Antibody variants against a bacterial deazaflavin-dependent nitroreductase

The starting design is an antibody Fv whose heavy chain (HC) and light chain (LC) sit across helices and an acidic loop of a bacterial deazaflavin-dependent nitroreductase. All structures and effects on binding here are computed predictions, not measurements.

Target: MANAVWDALDGVREVEITVTGRKTGRQITHPVWFVLDEDSVFLVPVTGSDSQWYKNVRQTPMIEVSANGTALSSSATPITEAGRVEHVVGLFKAKYGADTVESYYPRHDVAVQVPLG

Starting design: VH: EVQLVQSGAEVKKPGSSVKVSCKASGGSFRAYSVSWVRQAPGQGLEWMGGIYIYFGGTNYAQKFQGRVTITADESTSTAYMELSSLRSEDTAVYYCARRNIVRPNKSAWSWGQGTLVTVSS VL: NFMLTQPHSVSESPGKTVTISCTRSSGDIGNHAVYWYQQRPGSAPTTVIYRNDRRPSGVPDRFSGSIDSSSNSASLTISGLKTEDEADYYCQSYESSTGIKVFGGGTKLTVL

Backbone model:
Amino acid sequence: MANAVWDALDGVREVEITVTGRKTGRQITHPVWFVLDEDSVFLVPVTGSDSQWYKNVRQTPMIEVSANGTALSSSATPITEAGRVEHVVGLFKAKYGADTVESYYPRHDVAVQVPLG
Amino acid sequence: EVQLVQSGAEVKKPGSSVKVSCKASGGSFRAYSVSWVRQAPGQGLEWMGGIYIYFGGTNYAQKFQGRVTITADESTSTAYMELSSLRSEDTAVYYCARRNIVRPNKSAWSWGQGTLVTVSS
Amino acid sequence: NFMLTQPHSVSESPGKTVTISCTRSSGDIGNHAVYWYQQRPGSAPTTVIYRNDRRPSGVPDRFSGSIDSSSNSASLTISGLKTEDEADYYCQSYESSTGIKVFGGGTKLTVL
Repeated sequence: MANAVWDALDGVREVEITVTGRKTGRQITHPVWFVLDEDSVFLVPVTGSDSQWYKNVRQTPMIEVSANGTALSSSATPITEAGRVEHVVGLFKAKYGADTVESYYPRHDVAVQVPLG
Repeated sequence: EVQLVQSGAEVKKPGSSVKVSCKASGGSFRAYSVSWVRQAPGQGLEWMGGIYIYFGGTNYAQKFQGRVTITADESTSTAYMELSSLRSEDTAVYYCARRNIVRPNKSAWSWGQGTLVTVSS
Repeated sequence: NFMLTQPHSVSESPGKTVTISCTRSSGDIGNHAVYWYQQRPGSAPTTVIYRNDRRPSGVPDRFSGSIDSSSNSASLTISGLKTEDEADYYCQSYESSTGIKVFGGGTKLTVL
């Protein structure tokens, strides 16, 4: 299962995440950028801690990550320590380019770790 | 083909420092992380820490925190590990190993040949 | 804060199959990929399995890896055992919260 998701993520620039809406309880799917390191997916919300999907994950940590017809559910862990957040932003810069990341991500106050095994 | 070539063996006194180099040939150095792993005589492998080349981020095993410094020089495609306040129990072979962080499905580690560091009084 | 436990030694005859276990003391092994390294005497380690069950180019298909969630363990299986397989074998995984890497204690494989 974890390897199937890992295979689906190779060469992919964007995944879908599915979270639980904190007000409605409904499943909400978002396309997001991501990086892989070790056996985790790392995410950075575009507006940081103000992002709606980040707030939803804070209430209900279960998150589904999907790409190319393959999906895995896991428990998301917020990253709020500045050094760890900057590490994740560094991984994003390595994947997407430093100028692109600085242009599209105005806040670097949080990140999210999603273990995929 | 990518190879990791480490600096030669060293003999050190207790209380001194050692700096081991790990030069990569071929490939894009920036796309990798480099880990340092040691092996004392007759013992197993022990992870010390690593560095992400693109942005210089480091992570260290708690046991070595405060004594180990890992750096990289992109212009020479070389990673370094410096261990300070050496003791006799630091006698070991020190390996560098690297892993691609941009293409994680290609993430098997490639290992250097090892560097023997002997700490004796 | 976890350990990976391997048997200290295993032995088997040429042509037979051997399995080396790697048990994780805490955290679900299914969520923390396992890597396997071979180290012949006097040589640097080489990767024989990455991400639980994948072989690097050049590693024979008689090397295979697997995960058993019920025992929280990984296994390296070597079929068609050859004398050149005599080596030390290490499993390795990581702690997801810190990114710290941990090796098992190693297993000496003797081919008799």

Numbering is sequential along each chain. Binder residues carry HC or LC, and all others belong to the target. HC Arg99, LC Arg51 and LC Lys101 form salt bridges with the acidic stretch Asp37, Glu38 and Asp39. HC Tyr52, HC Tyr54 and HC Phe55 lie along the helix bearing His87 to Ala94, while LC Arg54 and HC Arg103 pair with Asp7 and Asp10, respectively.

1. Q: HC Arg99 pairs with Asp37 and Glu38, and HC Asn105 touches Trp6 and Asp10. Does phenylalanine in place of each make the association less stable? A: Yes, it is predicted to be far less stable. No reliable pose emerges. Losing the positive charge may matter, but the two effects cannot be separated.

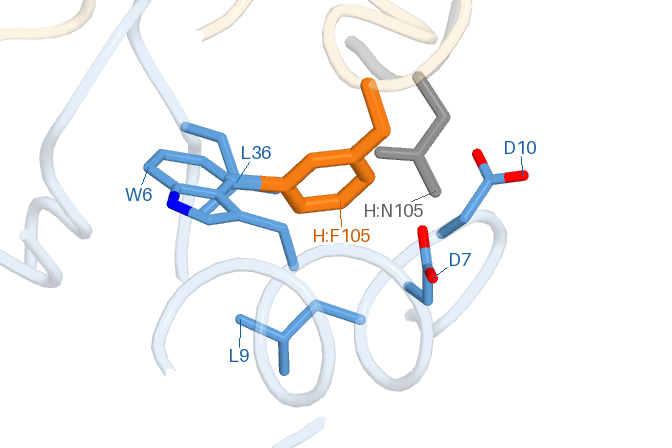
Phenylalanine (orange) in place of HC Asn105 (gray), with target residues including Trp6 and Asp10 (blue). In every panel, a dashed line is a polar contact in that particular model; the description keeps to bonds found in a majority of the models.

2. Q: HC Asn105 also hydrogen-bonds to the Trp6 backbone. Does serine in its place weaken or strengthen the grip? A: Neither, the predicted grip is essentially unchanged, and the start remains the running best. Serine hydrogen-bonds to Asp10, while LC Arg51 loses its salt bridge, so gains and losses may cancel.

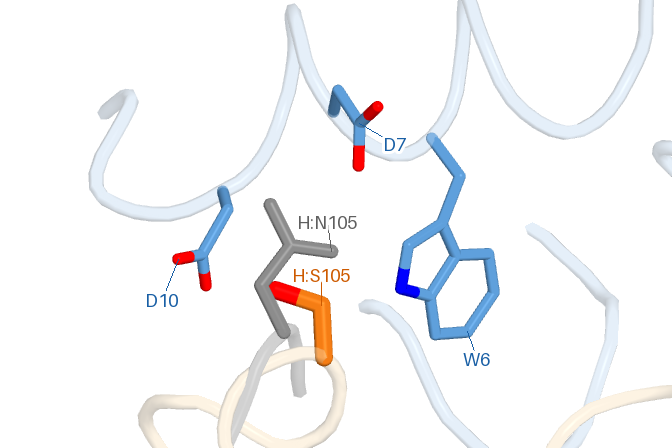
Serine in place of HC Asn105, with target Trp6, Asp7 and Asp10.

3. Q: LC Arg51 rests against Trp6 and pairs with Asp39. Is tyrosine in its place beneficial, detrimental or neutral? A: Strongly detrimental in the prediction, with no dependable pose. Arginine probably suits this site by offering both a surface for the aromatic ring and a charge for nearby acids.

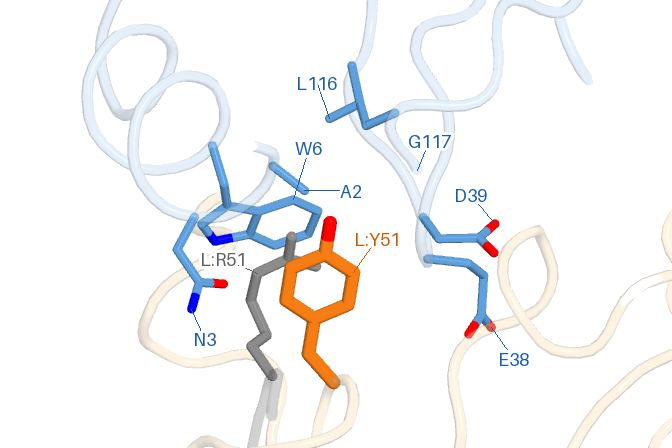
Tyrosine in place of LC Arg51, with target Trp6, Glu38 and Asp39.

4. Q: LC Arg51 contacts Trp6 and Asp39, and the LC Ser97 backbone hydrogen-bonds to Arg84. Do leucine in place of LC Arg51 and glutamate in place of LC Ser97 destabilize the association? A: Yes, predicted stability falls sharply, and the pose is uncertain. Removing this arginine is again a plausible cause, though glutamate may contribute.

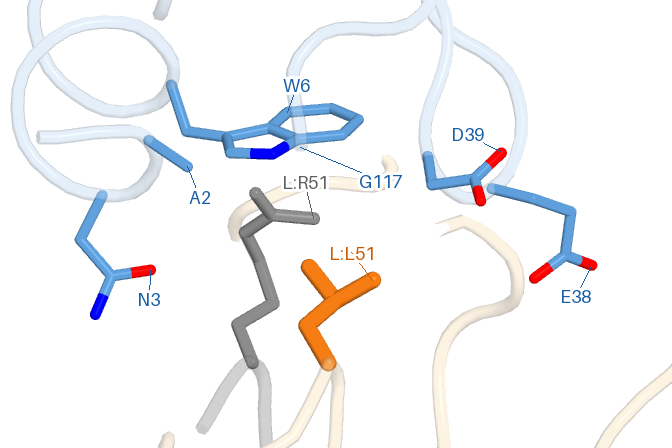
Leucine in place of LC Arg51, with target Asn3, Trp6 and Asp39.

5. Q: HC Tyr54 lies against Lys93 and Ala94, and HC Arg103 pairs with Asp10. Do aspartate in place of HC Tyr54 and asparagine in place of HC Arg103 weaken or strengthen the grip? A: They greatly weaken the predicted grip. The binder cannot be placed reliably; lost aromatic packing, lost charge pairing or both could be responsible.

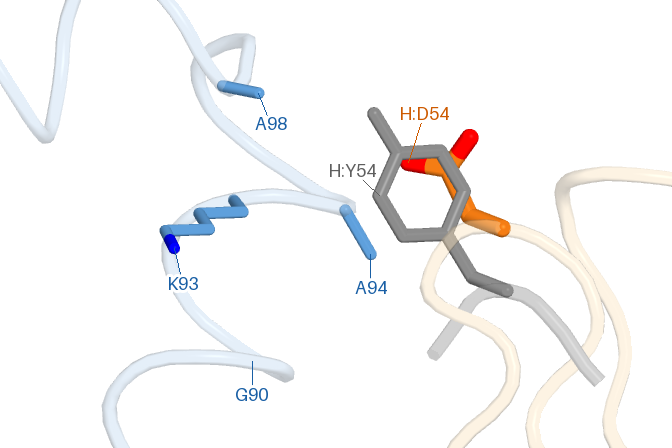
Aspartate in place of HC Tyr54, with target Lys93 and Ala94.

6. Q: HC Val102 only grazes Ala94, and LC Asn52 has no consistent contact. Which label fits leucine in place of HC Val102 with lysine in place of LC Asn52: beneficial, detrimental or neutral? A: Beneficial, as modelled, and both enter the running best. Leucine packs against Ala94 and Lys95. Lysine hydrogen-bonds to the Gly117 backbone and takes over the Asp39 salt bridge from LC Arg51. Longer reach may help at either position.

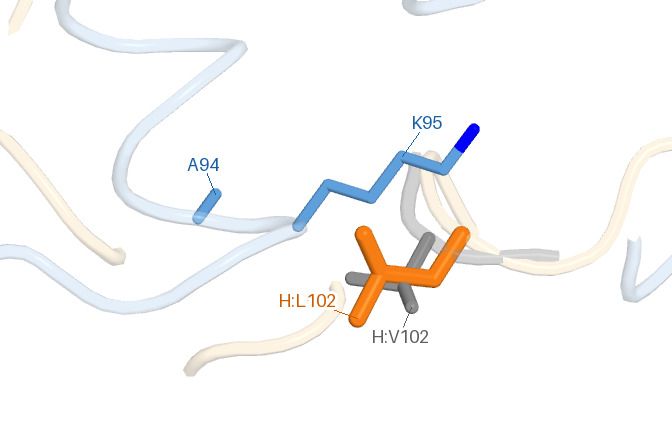
Leucine in place of HC Val102, with target Ala94 and Lys95.

7. Q: HC Leu102 meets Ala94 and Lys95, while LC His32 brushes Asp39. Do glutamine in place of HC Leu102 and lysine in place of LC His32 make the association less stable? A: Yes, it is predicted to be less stable. Glutamine trades packing for a hydrogen bond to the Ala94 backbone, possibly a poor exchange, and lysine scarcely reaches Asp39.

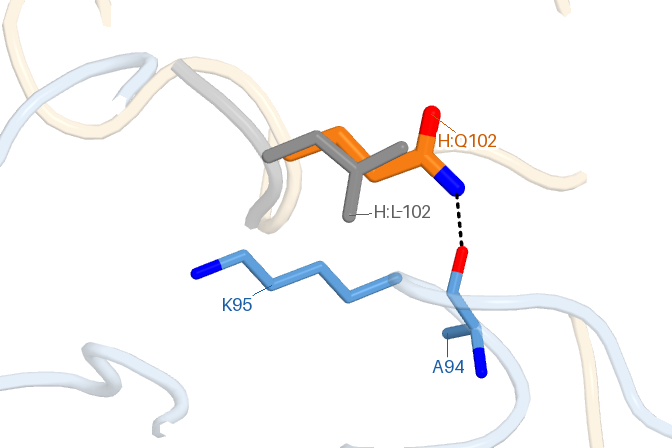
Glutamine in place of HC Leu102, with target Ala94 and Lys95.

8. Q: HC Asn105 now hydrogen-bonds to Asp10, and LC Asp53 to Asn3. Does serine in place of each weaken or strengthen the grip? A: It strengthens the predicted grip, and both serines are carried forward. Both hydrogen bonds persist, and HC Ser105 adds Trp6 packing and a bond from its backbone to Asp10. Elsewhere, hydrogen bonds to Glu38 and Asn3 appear as salt bridges to Glu38 and Asp10 drop out. A closer fit or less negative charge facing an acidic surface might explain the gain.

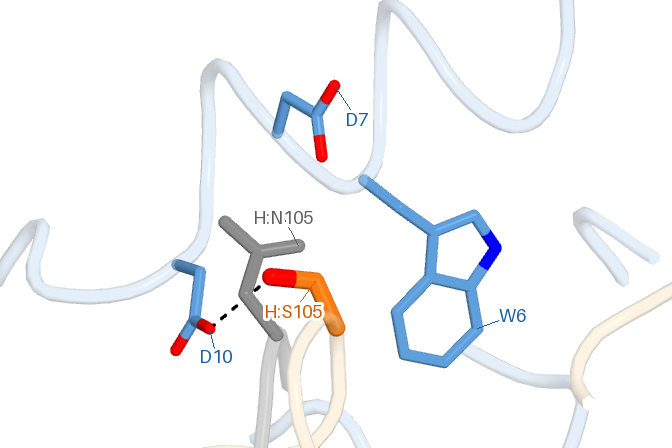
Serine in place of HC Asn105, with target Trp6, Asp7 and Asp10.

9. Q: HC Tyr52 hydrogen-bonds to Asp37 and Glu38 and leans on His87 and Leu91, while HC Arg103 now just skims Asp10. Is asparagine in place of HC Tyr52, with lysine in place of HC Arg103, beneficial, detrimental or neutral? A: Strongly detrimental, as computed, leaving no trustworthy pose. The well-connected ring seems the likelier loss, although neither substitution is isolated.

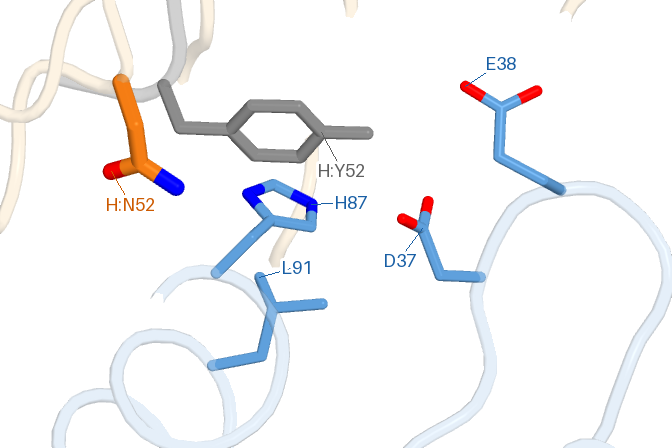
Asparagine in place of HC Tyr52, with target Asp37, Glu38, His87 and Leu91.

10. Q: HC Pro104 nestles against Trp6, Asp10 and Leu36. Does methionine in its place make the association less stable? A: Yes, modelled stability drops. Methionine still touches Trp6 and Leu36, but neighbouring HC Ser105 loses its packing. Proline's rigid ring may hold the loop in a useful shape.

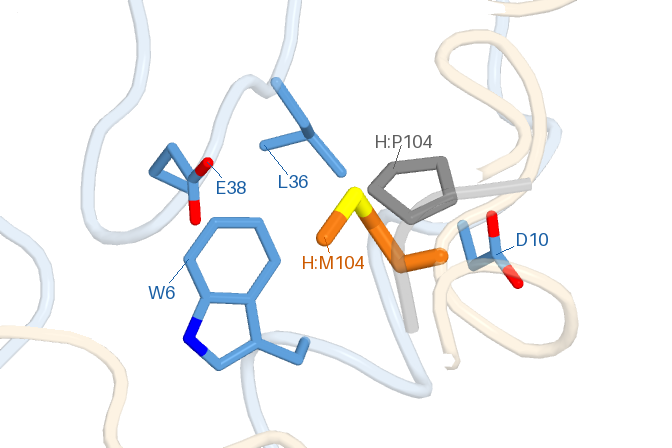
Methionine in place of HC Pro104, with target Trp6, Asp10 and Leu36.

11. Q: HC Leu102 touches Ala94, and LC Arg54 contacts Asn3 and pairs with Asp7. Does tyrosine in place of each weaken or strengthen the grip? A: It greatly weakens the predicted grip. HC Tyr102 packs against Ala94 and Lys95, and LC Tyr54 keeps a hydrogen bond to the Asn3 backbone. The lost Asp7 salt bridge is a likely cause, though the bulk of HC Tyr102 could also count.

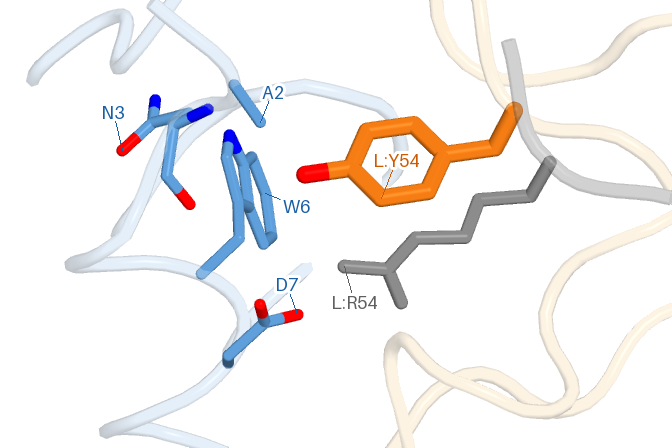
Tyrosine in place of LC Arg54, with target Asn3 and Asp7.

12. Q: LC His32 now hydrogen-bonds to Asp39, and LC Ser53 to Asn3. Which label fits asparagine in place of LC His32 with aspartate in place of LC Ser53: beneficial, detrimental or neutral? A: Detrimental, by prediction. Both bonds survive, so direct contacts do not explain it. The added negative charge, or contacts lost elsewhere with Trp6 and Gln113, might contribute.

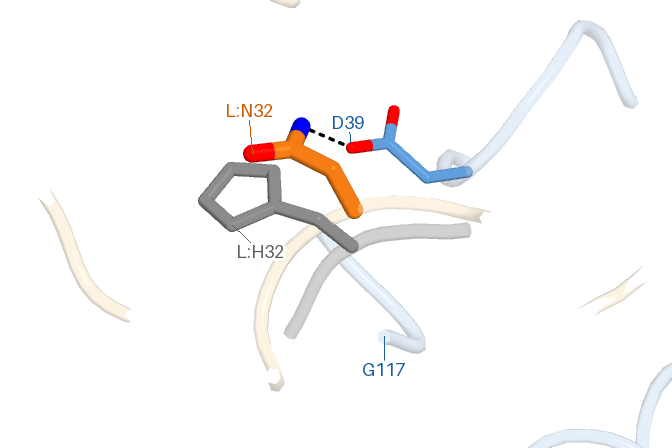
Asparagine in place of LC His32, with target Asp39 and Gly117.

13. Q: LC Asn31 hydrogen-bonds backbone to backbone with Gly117, and LC His32 bonds to Asp39. Do serine in place of LC Asn31 and asparagine in place of LC His32 destabilize the association? A: Yes, it is expected to be less stable. Both bonds disappear, leaving only glancing contact with Pro115 and Asp39, which suggests a more loosely seated loop.

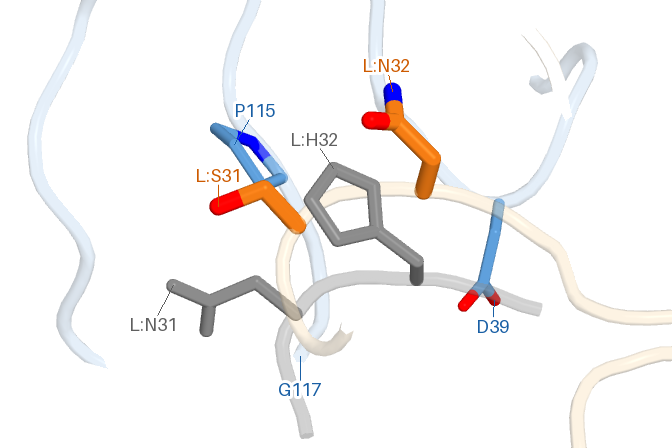
Serine in place of LC Asn31 and asparagine in place of LC His32, with target Asp39, Pro115 and Gly117.

14. Q: The LC Ser97 backbone hydrogen-bonds to Arg84, and LC Gly99 hardly meets Glu38. Do glycine in place of LC Ser97 and threonine in place of LC Gly99 weaken or strengthen the grip? A: They weaken the modelled grip. The Arg84 bond remains and threonine grazes His87, but LC Ser96 loses its bonds to Asp39 and Gln113. Relocating a flexible glycine may reshape the loop.

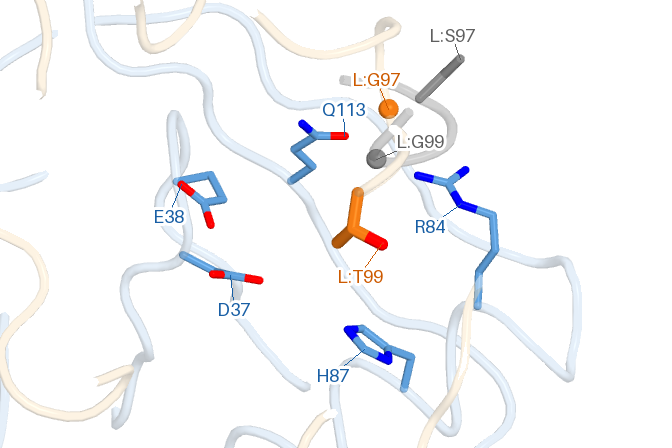
Glycine in place of LC Ser97 and threonine in place of LC Gly99, with target Glu38, Arg84 and His87.

15. Q: LC Asn31 shares a backbone hydrogen bond with Gly117. Is serine in its place, alone, beneficial, detrimental or neutral? A: Neutral in the prediction, and it is not kept. The bond, which needs no particular side chain, survives. This points to LC Asn32, alone or in combination, as the liability in design 13.

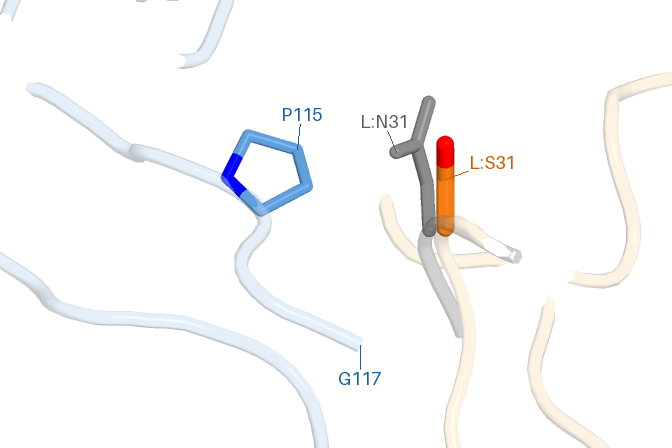
Serine in place of LC Asn31, with target Pro115 and Gly117.

16. Q: LC Lys101 forms a salt bridge with Glu38. Does arginine in its place make the association less stable? A: No, it is predicted to be more stable, and arginine joins the running best. The bridge persists, HC Arg99 regains its own to Glu38, and HC Leu102 reaches Lys95, although HC Tyr52 and LC His32 lose contacts. Arginine's broad charged group may organize this acidic site better.

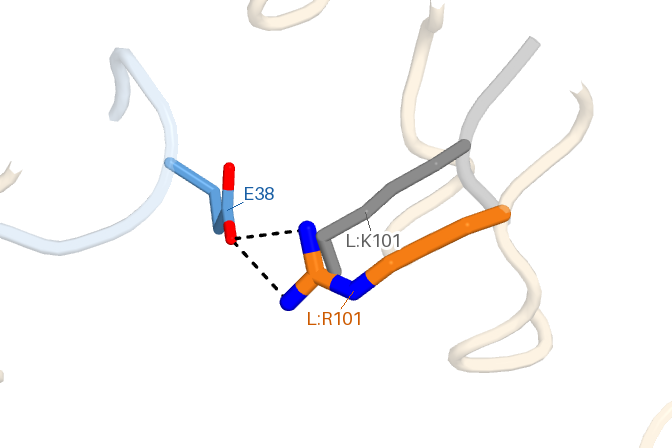
Arginine in place of LC Lys101, with target Glu38.

17. Q: LC Ser96 hydrogen-bonds to Gln113 and, through its backbone, to Arg84. Does tryptophan in its place weaken or strengthen the grip? A: Neither, the predicted grip is about the same, so serine stays. Tryptophan packs against Phe42, Ile79, Arg84 and Val88, but the Gln113 bond goes, as does the bond from LC Tyr94 to Arg84. These losses may offset the new packing.

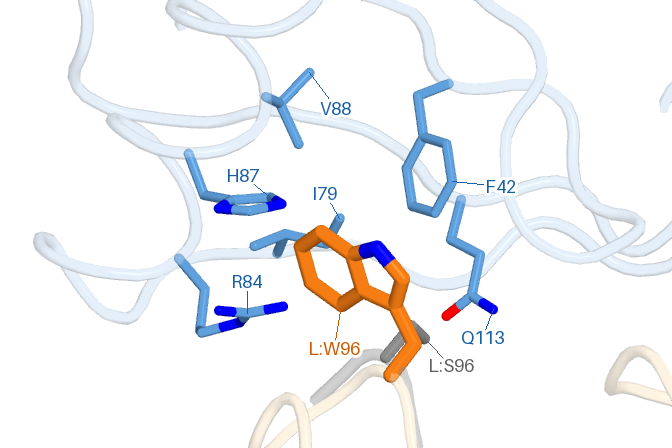
Tryptophan in place of LC Ser96, with target Phe42, Ile79, Arg84 and Val88.

Design 16 is the overall best, predicted to bind far better than the start and with a confidently modelled interface. It carries HC Leu102, HC Ser105, LC Lys52, LC Ser53 and LC Arg101.

Final design: VH: EVQLVQSGAEVKKPGSSVKVSCKASGGSFRAYSVSWVRQAPGQGLEWMGGIYIYFGGTNYAQKFQGRVTITADESTSTAYMELSSLRSEDTAVYYCARRNILRPSKSAWSWGQGTLVTVSS VL: NFMLTQPHSVSESPGKTVTISCTRSSGDIGNHAVYWYQQRPGSAPTTVIYRKSRRPSGVPDRFSGSIDSSSNSASLTISGLKTEDEADYYCQSYESSTGIRVFGGGTKLTVL

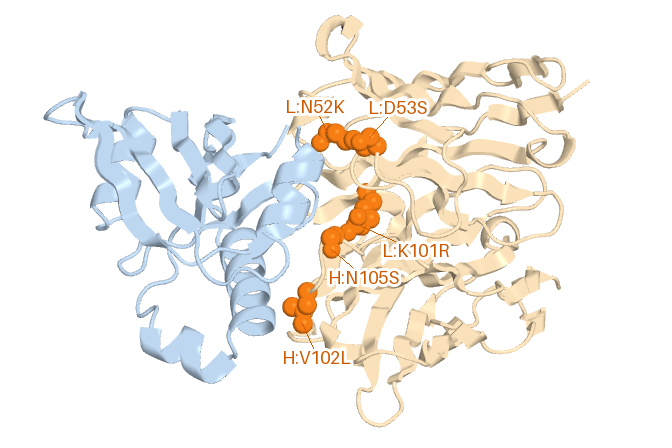
The whole final complex, with the target pale blue, the binder pale orange and side chains that differ from the start as orange spheres.

The predictions favor positive side chains facing the target's acids: HC Arg99 at Asp37 and Glu38, LC Arg101 rather than lysine at Glu38, LC Lys52 at Asp39, LC Arg54 at Asp7 and HC Arg103 at Asp10. Along the helix from His87 to Lys95, they favor the aromatic HC Tyr52, HC Tyr54 and HC Phe55, together with nonpolar HC Leu102. Trp6 is best met by LC Arg51 and rigid HC Pro104, while small, polar LC Ser53 and HC Ser105 suit Asn3 and Asp10. Several of these preferences rest on paired substitutions or on contacts alone.

The predictions disfavor replacing interface arginines with uncharged residues, shrinking the helix-facing tyrosines, replacing HC Pro104 or LC His32, and moving the glycine near LC Ser97. Extra packing brings no expected gain in itself when it costs existing polar contacts.